The surface covered by this nanobody, on a bacterial sulfurtransferase, consisted of one face of a helix and the loops beside it, a mix of charged side chains, serines and valines. All structures and outcomes here were computed rather than measured, so experiments might show different effects on binding.

Target sequence: MSDTMTPEELEQKLKGGNPPQVLDVRRKTDRESDPAMIPGAEWKDPEQVGEWGAALGSREVVVYCARGGSVSRSVQENLRQKNIDAKFIEGGLEAWKRSGRSVEKP

Starting nanobody: QVQLVESGGGLVRPGGSLRLSCAASGSTSSFESMGWYRQAPGKQRELVARIFDDGITLYADSVKGRFTISRDNAKNAVYLQMNSLKPEDTAVYYCNAQRYGSTFKDYWGQGTQVTVSS

Predicted complex (target, then binder):
């Protein structure tokens, strides 16, 4: 199965009956420069994935960073090692916004 | 054309230490991140540690506290200090580098064997 999800795919899952848990794993500096978030997302410190990842349940998880690069991929890989059903968003928050989809202020 | 060259693997007794090195050649650009993966026989390859261009790091749970990743940006090199080695750490260790912007464009080394055994 794919390690990634597009913004369109995430939107469809969010409209469904069992939406994934959306986690913002941007570095603190990226969050400070752009505080907007995908609706319903919760920030998690990527350096602490070992700790907070262990506390996640069986619900599907989608993570994102600013541009869908190494940070979100590495977090997804760590969560996969814990047998968590995790994907990251292709192109990250930038792609979500560029597609015209709404964001929330924290 | 980017080449990643690993060194430092070998045979060590439980409790011992090894330091892996990986240097990138063939590129003038820096990488967003560099890291180490490992694969033991019959198992899937797993991320061991990754270090980003701003110095943040991620570690597999099984190695956190025992392994330390570092990088030398001037040399395009990444290092893995492996302390308190256990038989479970036995694997081929692969260097990996990722460029900015491309989610799927990885560079891989050939791998170096680490064996932890009595």
């Amino acid at each position: 199965m794919s390690d990634t999800m597009t913004p369109e795919e995430l939107e469809q899952k969010l409209k469904g009956g069992n939406p994934p848990q959306v986690l913002d794993v941007r570095r603190k500096t990226d969050r400070e420069s752009d505080p907007a978030m995908i609706p319903g997302a919760e920030w998690k410190d990527p350096e602490q994935v070992g700790e907070w990842g262990a506390a996640l349940g069986s619900r599907e998880v989608v993570v994102y960073c600013a541009r869908g690069g190494s940070v979100s991929r590495s977090v997804q890989e760590n969560l996969r090692q814990k047998n968590i059903d995790a994907k990251f968003i292709e192109g990250g928050l930038e792609a979500w916004k560029r597609s015209g989809r709404s964001v929330e202020k924290p | 054309q980017v080449q990643l060259v690993e060194s430092g693997g070998g045979l060590v007794r439980p409790g011992g230490s090894l330091r892996l090195s990986c240097a990138a050649s063939g590129s003038t650009s820096s990488f967003e991140s560099m890291g180490w993966y490992r694969q033991a026989p019959g198992k899937q390859r797993e991320l061991v540690a990754r270090i980003f261009d701003d110095g943040i790091t991620l570690y597999a749970d099984s190695v956190k506290g025992r392994f330390t990743i570092s990088r030398d940006n001037a040399k395009n090199a990444v290092y893995l200090q492996m302390n308190s080695l256990k038989p479970e750490d036995t694997a081929v260790y692969y260097c990996n580098a990722q460029r900015y912007g491309s989610t799927f464009k990885d560079y891989w080394g050939q791998g170096t064997q680490v064996t932890v055994s009595s």

Numbering runs sequentially along each chain rather than by an antibody scheme. At the start, the binder's E32, D53 and D54 surrounded target R27, while CDR2 and framework residues lay along the target helix from S70 to K82. Every substitution was made in the binder, on the best design so far, called the baseline.

## Step 1: Two CDR2 aromatics

F52M/Y59L scored far below the starting design. Methionine still rested against target S70 and V71, as phenylalanine had, but position 59 lost its backbone hydrogen bond to target N78. Since leucine has the same backbone groups, the strand may have moved.

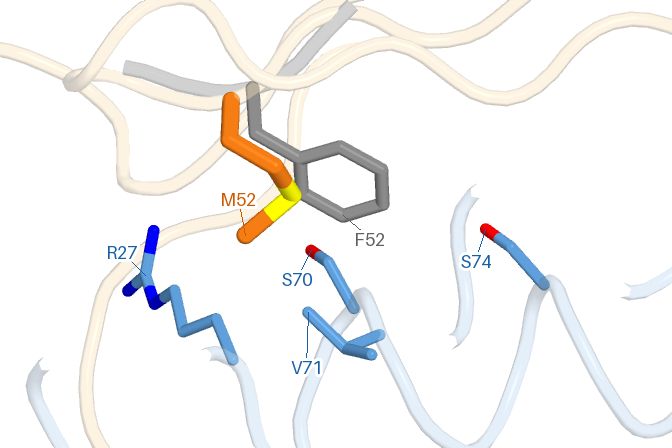
F52M near target S70 and V71, with the old side chain gray, the new one orange and target residues blue. These views use one predicted model apiece and draw its polar contacts as dashes; the text counts only contacts that most of the models share.

## Step 2: Positions 58 and 101

L58I/G101S gave higher predicted affinity and became the baseline. Leucine had touched target V49, S74 and V75, whereas isoleucine, which branches closer to the backbone, met P46 and S74. The new serine only grazed target G69. A better fit at 58 was plausible, though neither substitution was tested alone.

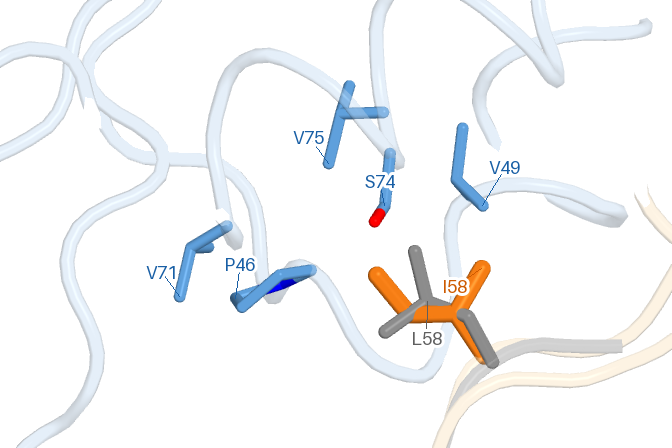
L58I among target P46, V49, V71, S74 and V75.

## Step 3: Positions 32 and 98

Predicted affinity was much lower with E32D/Q98E. Binder E32 had formed a salt bridge with target R27, and Q98 a hydrogen bond with target S70. The variant could not be placed reliably, so aspartate's shorter reach and the added charge at 98 remained only possible causes.

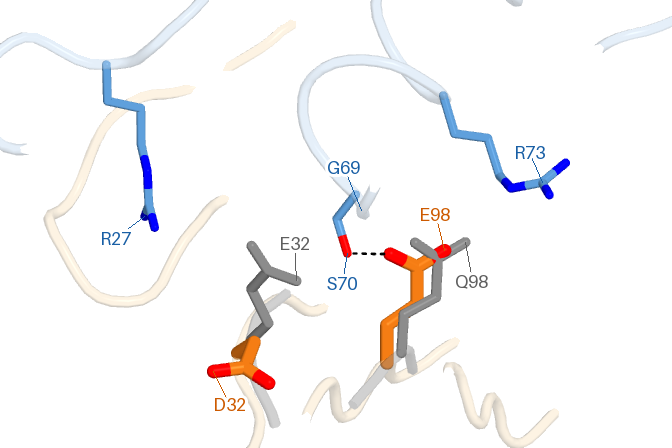
E32D and Q98E with target R27, S70 and R73.

## Step 4: Two tyrosines

I56Y/F104Y fell far below the baseline. Binder I56 had lain against target R27 and E47, and F104 against target F88. Both replacements added size and a hydroxyl, which may have fitted poorly, but no dependable binding geometry emerged to show this.

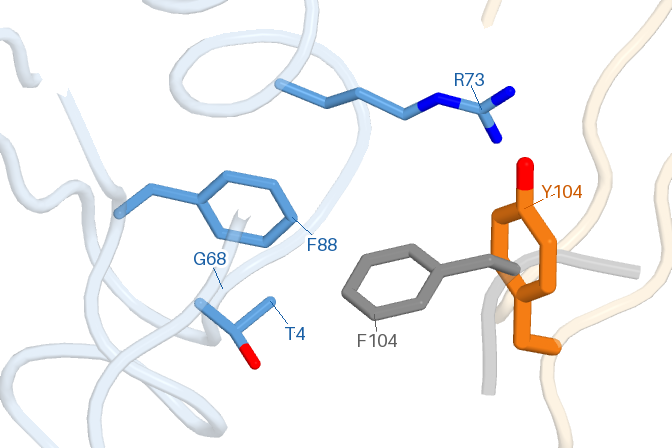
F104Y, laid onto the earlier design's pose, near target G68, R73 and F88.

## Step 5: Positions 50 and 102

R50H/S102E had much lower predicted affinity. Histidine lost the arginine's hydrogen bond to target S74, while position 102 made no lasting contact in either form. The binder also shifted, giving up E32's salt bridge to target R27, L47's packing against target S74 and T57's backbone bond to target E47.

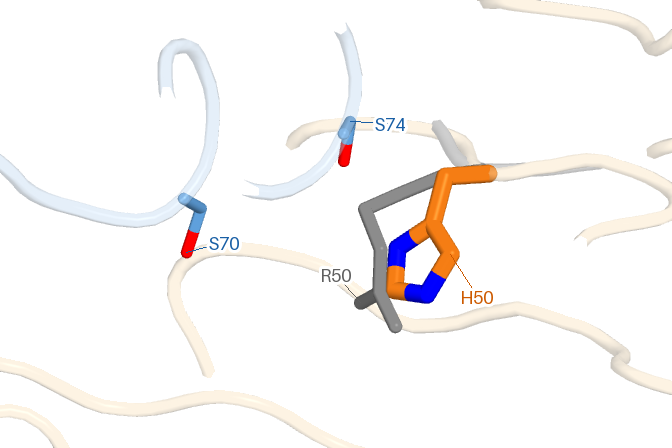
R50H beside target S70 and S74.

## Step 6: Positions 54 and 104

The D54T/F104Y variant scored far below the baseline. Threonine removed a charge that had paired with target R27, and tyrosine altered the ring next to target F88. The lost salt bridge was a reasonable suspect, although the new pose was too uncertain to interpret.

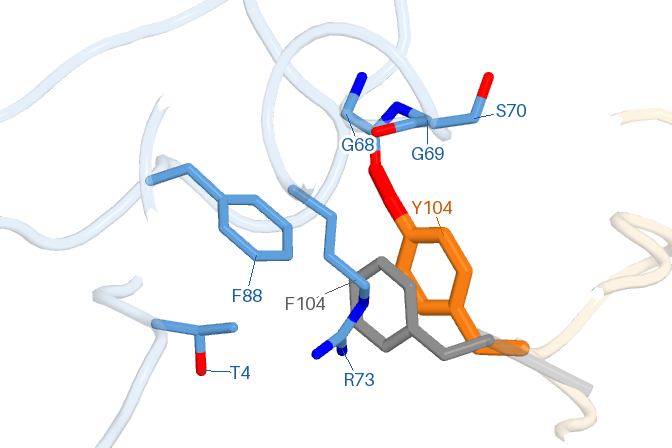
F104Y with target G68, G69, R73 and F88.

## Step 7: Positions 32 and 58

With E32H/I58M, predicted affinity was far lower. Histidine could not supply the negative charge that had faced target R27, and flexible methionine replaced the branched side chain against target P46 and S74. Either might have mattered, as the prediction gave no trustworthy arrangement.

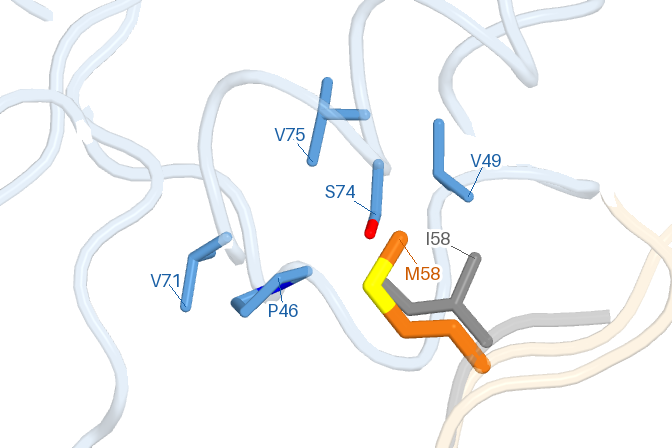
I58M near target P46, V71 and S74.

## Step 8: Positions 54, 56 and 106

D54G/I56L/D106W came out far below the baseline, and its placement was unclear. It removed the acids that had paired with target R27 and R73, and reshaped the side chain lying against target R27 and E47. The missing charges seemed a likelier cause than the conservative change at 56.

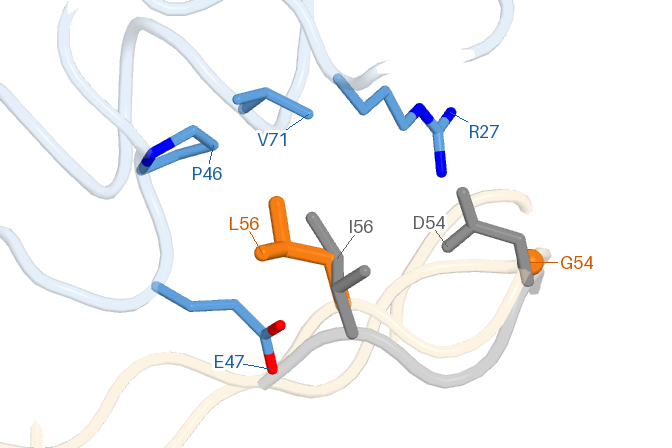
I56L and D54G, laid onto the earlier design's pose, with target R27, P46, E47 and V71.

## Step 9: Positions 52, 98 and 100

F52L/Q98M/Y100D scored above the baseline and replaced it. Binder L52 kept the contact with target V71 and touched target R27 in place of S70. M98 exchanged a hydrogen bond to target S70 for packing against it, while position 100 still had no regular partner.

Elsewhere, binder E32 gained a salt bridge to target R67, and R50 settled against target S70, though close to the like charge of target R73. Snugger packing around the start of the helix may have helped, but no single substitution could be credited.

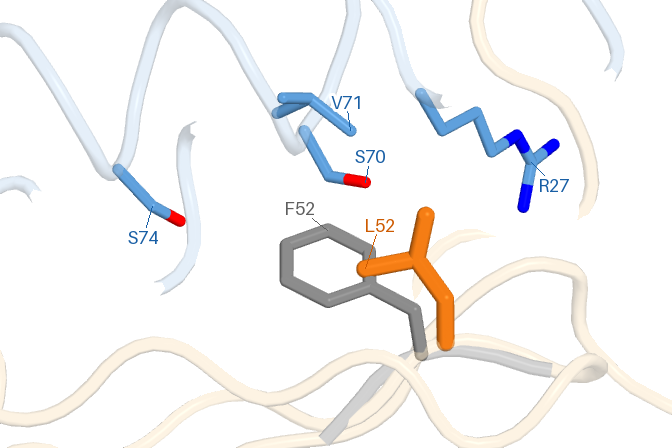
F52L among target R27, S70, V71 and S74.

## Step 10: Positions 50 and 104

R50H/F104Y left predicted affinity much lower than the new baseline's. This time histidine held the hydrogen bond to target S74, but lost the packing against S70. The ring at 104 moved from target F88 and E90 to G68. Every variant carrying either substitution had fared badly, although neither appeared alone.

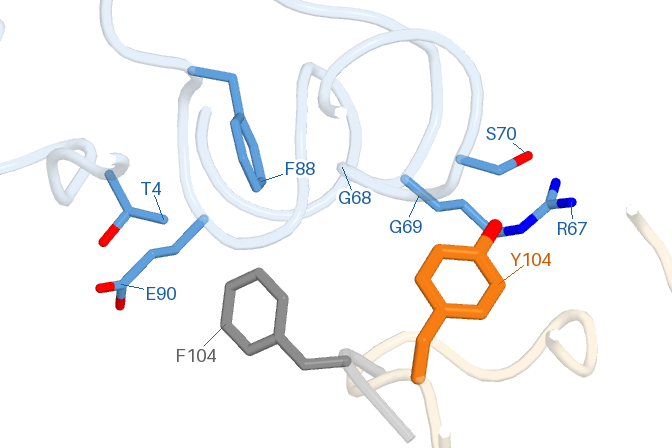
F104Y near target G68, F88 and E90.

## Step 11: Positions 53, 57 and 102

D53R/T57N/S102A scored far below the baseline. The charge reversal broke a salt bridge to target R27 and probably introduced repulsion. Binder N57 kept the backbone bond to target E47 but not threonine's additional hydrogen bond, and position 102 stayed out of contact. Binder L52 also left target R27, and E32 parted from target R67.

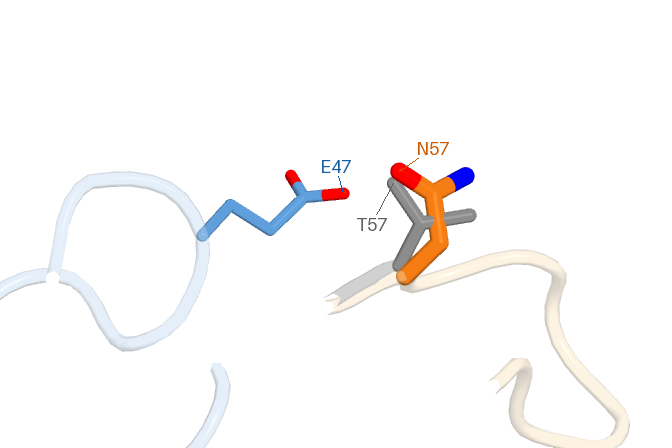
T57N beside target E47.

## Step 12: Neighbours in CDR2

Predicted affinity dropped much lower with I58T/Y59S. Isoleucine had nestled against target P46, V71 and S74, whereas polar threonine only brushed S74 and Q81. The backbone bond from position 59 moved from target N78 to Q81 as the binder shifted. New contacts, including a salt bridge from binder R50 to target E77, apparently did not make up for losses that included E32's bridges to target R27 and R67.

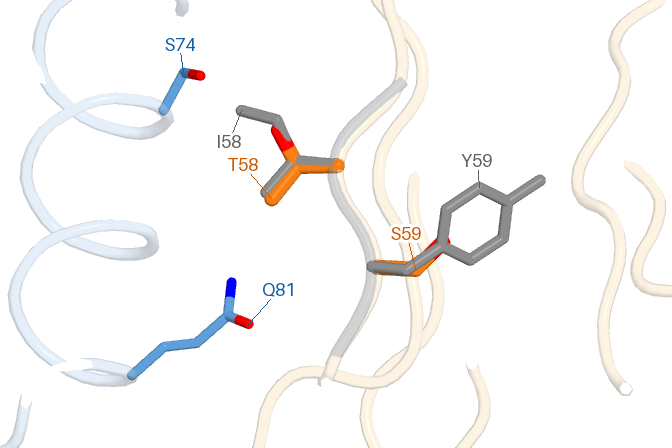
I58T and Y59S near target S74 and Q81, with the old binder laid onto the new pose.

## Step 13: Positions 59 and 96

Y59R/N96G scored about level with the baseline and was not kept. Arginine preserved the backbone bond to target N78, suggesting that this bond mattered more than the tyrosine ring. Glycine gave up only a faint touch on target R73, and gains and losses elsewhere seemed to balance.

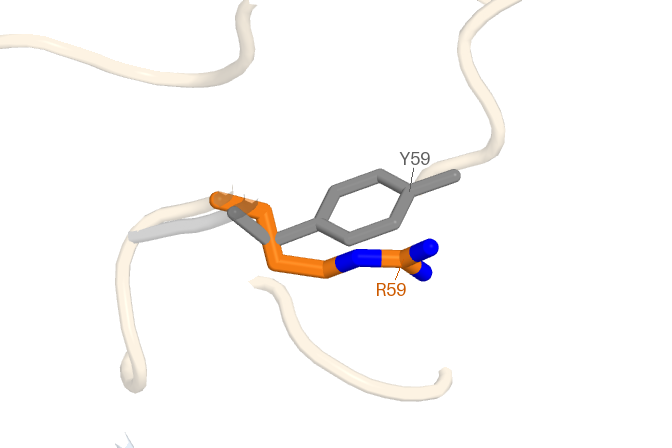
Y59R, with no target residue close enough to be drawn.

## Step 14: Positions 52 and 58

L52F/I58V gave far lower predicted affinity. Phenylalanine returned to target S70 and V71, leaving R27, and the smaller valine reached target S74 but neither P46 nor V71. Binder E32 traded its bridge to target R67 for a hydrogen bond to target S70. The hydrophobic patch was probably underfilled.

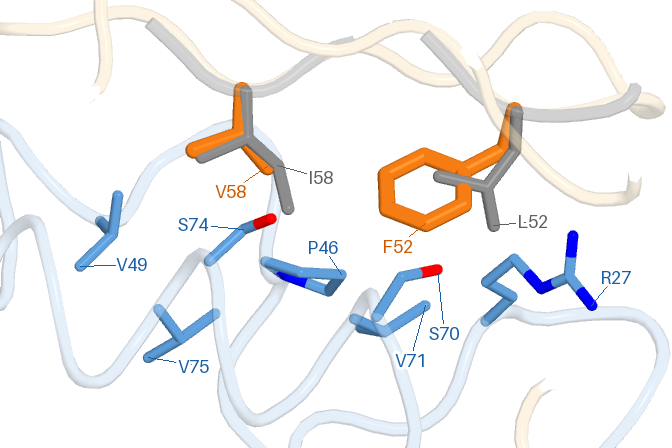
I58V and L52F with target R27, P46, S70, V71 and S74.

## Step 15: Positions 52 and 58 again

L52F/I58L, restoring both starting residues, scored below the baseline. Phenylalanine again met target S70 and V71, while leucine covered target P46, S74 and V75. This variant differed from the previous one only at 58, so its milder decline favored leucine over valine, perhaps for its longer reach.

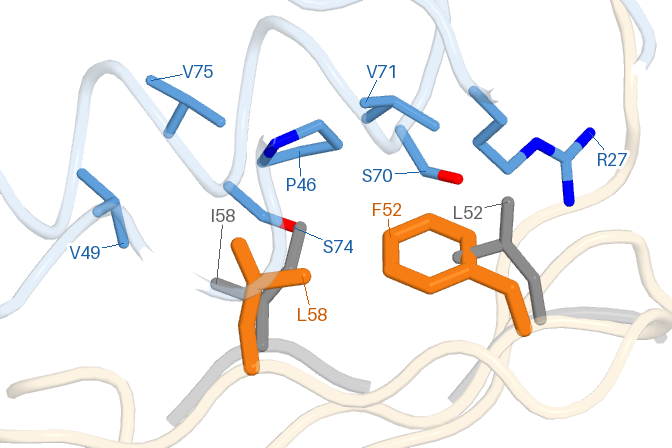
I58L and L52F with target P46, S70, V71, S74 and V75.

## Step 16: Positions 28 and 56

Predicted affinity was higher with T28I/I56L, and both substitutions were carried forward. Position 28 had no consistent target contact before or after, and leucine lay against target R27 and E47 just as isoleucine had. Binder E32 even lost its bridge to target R67, so the contacts did not explain the gain.

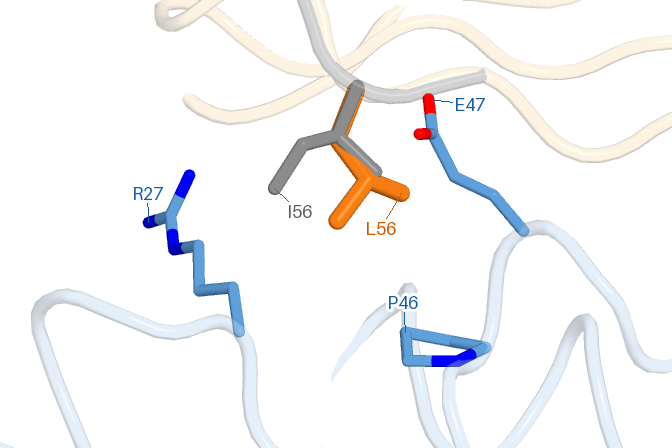
I56L beside target R27, P46 and E47.

## Step 17: Positions 55 and 104

G55T/F104L ended up below the baseline. Leucine reached target F88, where phenylalanine had by now only skimmed target G68, and threonine lightly touched target R27 and E47. However, binder D54 lost its hold on target R27, and K64 its salt bridge to target E51. Replacing a flexible glycine may have distorted the CDR2 turn.

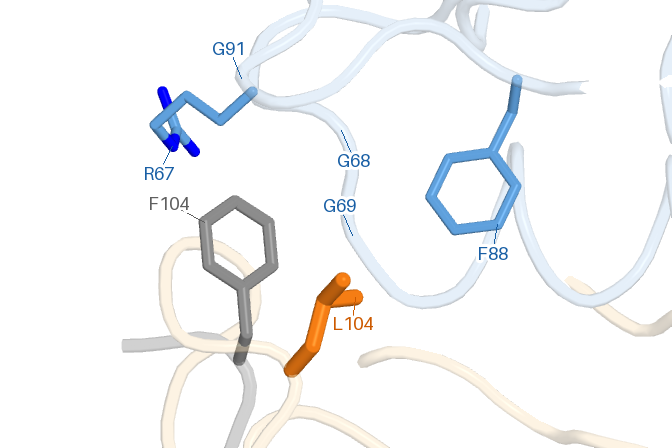
F104L near target R67, G68 and F88.

## The final design and what the predictions favored

The best design came from step 16 and scored far above the start, carrying T28I/F52L/I56L/L58I/Q98M/Y100D/G101S.

Final sequence: QVQLVESGGGLVRPGGSLRLSCAASGSISSFESMGWYRQAPGKQRELVARILDDGLTIYADSVKGRFTISRDNAKNAVYLQMNSLKPEDTAVYYCNAMRDSSTFKDYWGQGTQVTVSS

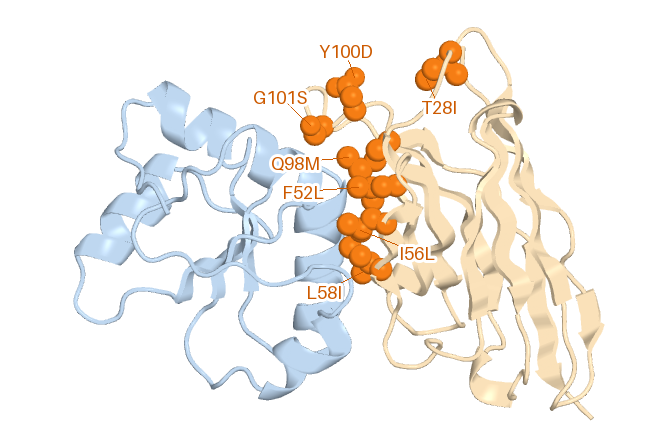
The whole final complex, with the target pale blue, the binder pale orange and side chains that differ from the start as orange spheres.

The predictions favored acidic side chains at binder positions 32, 53 and 54 around target R27, with D106 opposite target R73. Alongside these, they favored medium-sized nonpolar residues: L52 and L56 against target R27, I58 on target P46, V71 and S74, and M98 over target G69, S70 and R73.

Polar contacts completed the modelled interface. Binder S33, Y37 and R50 hydrogen-bonded to target S70, E77 and S74, respectively, and binder D61 and K64 paired with target K82 and E51. The binder's backbone at 57 and 59 held target E47 and N78, with either tyrosine or arginine serving at 59.

Because substitutions always came in groups, the warnings are inferences. The predictions argued against shortening, removing or reversing the acids facing target R27, and against histidine at binder position 50, a small or polar residue at 58, or tyrosine at 56 or 104. They favored keeping the charged network around target R27 intact while adjusting the shape of the nonpolar side chains beside it.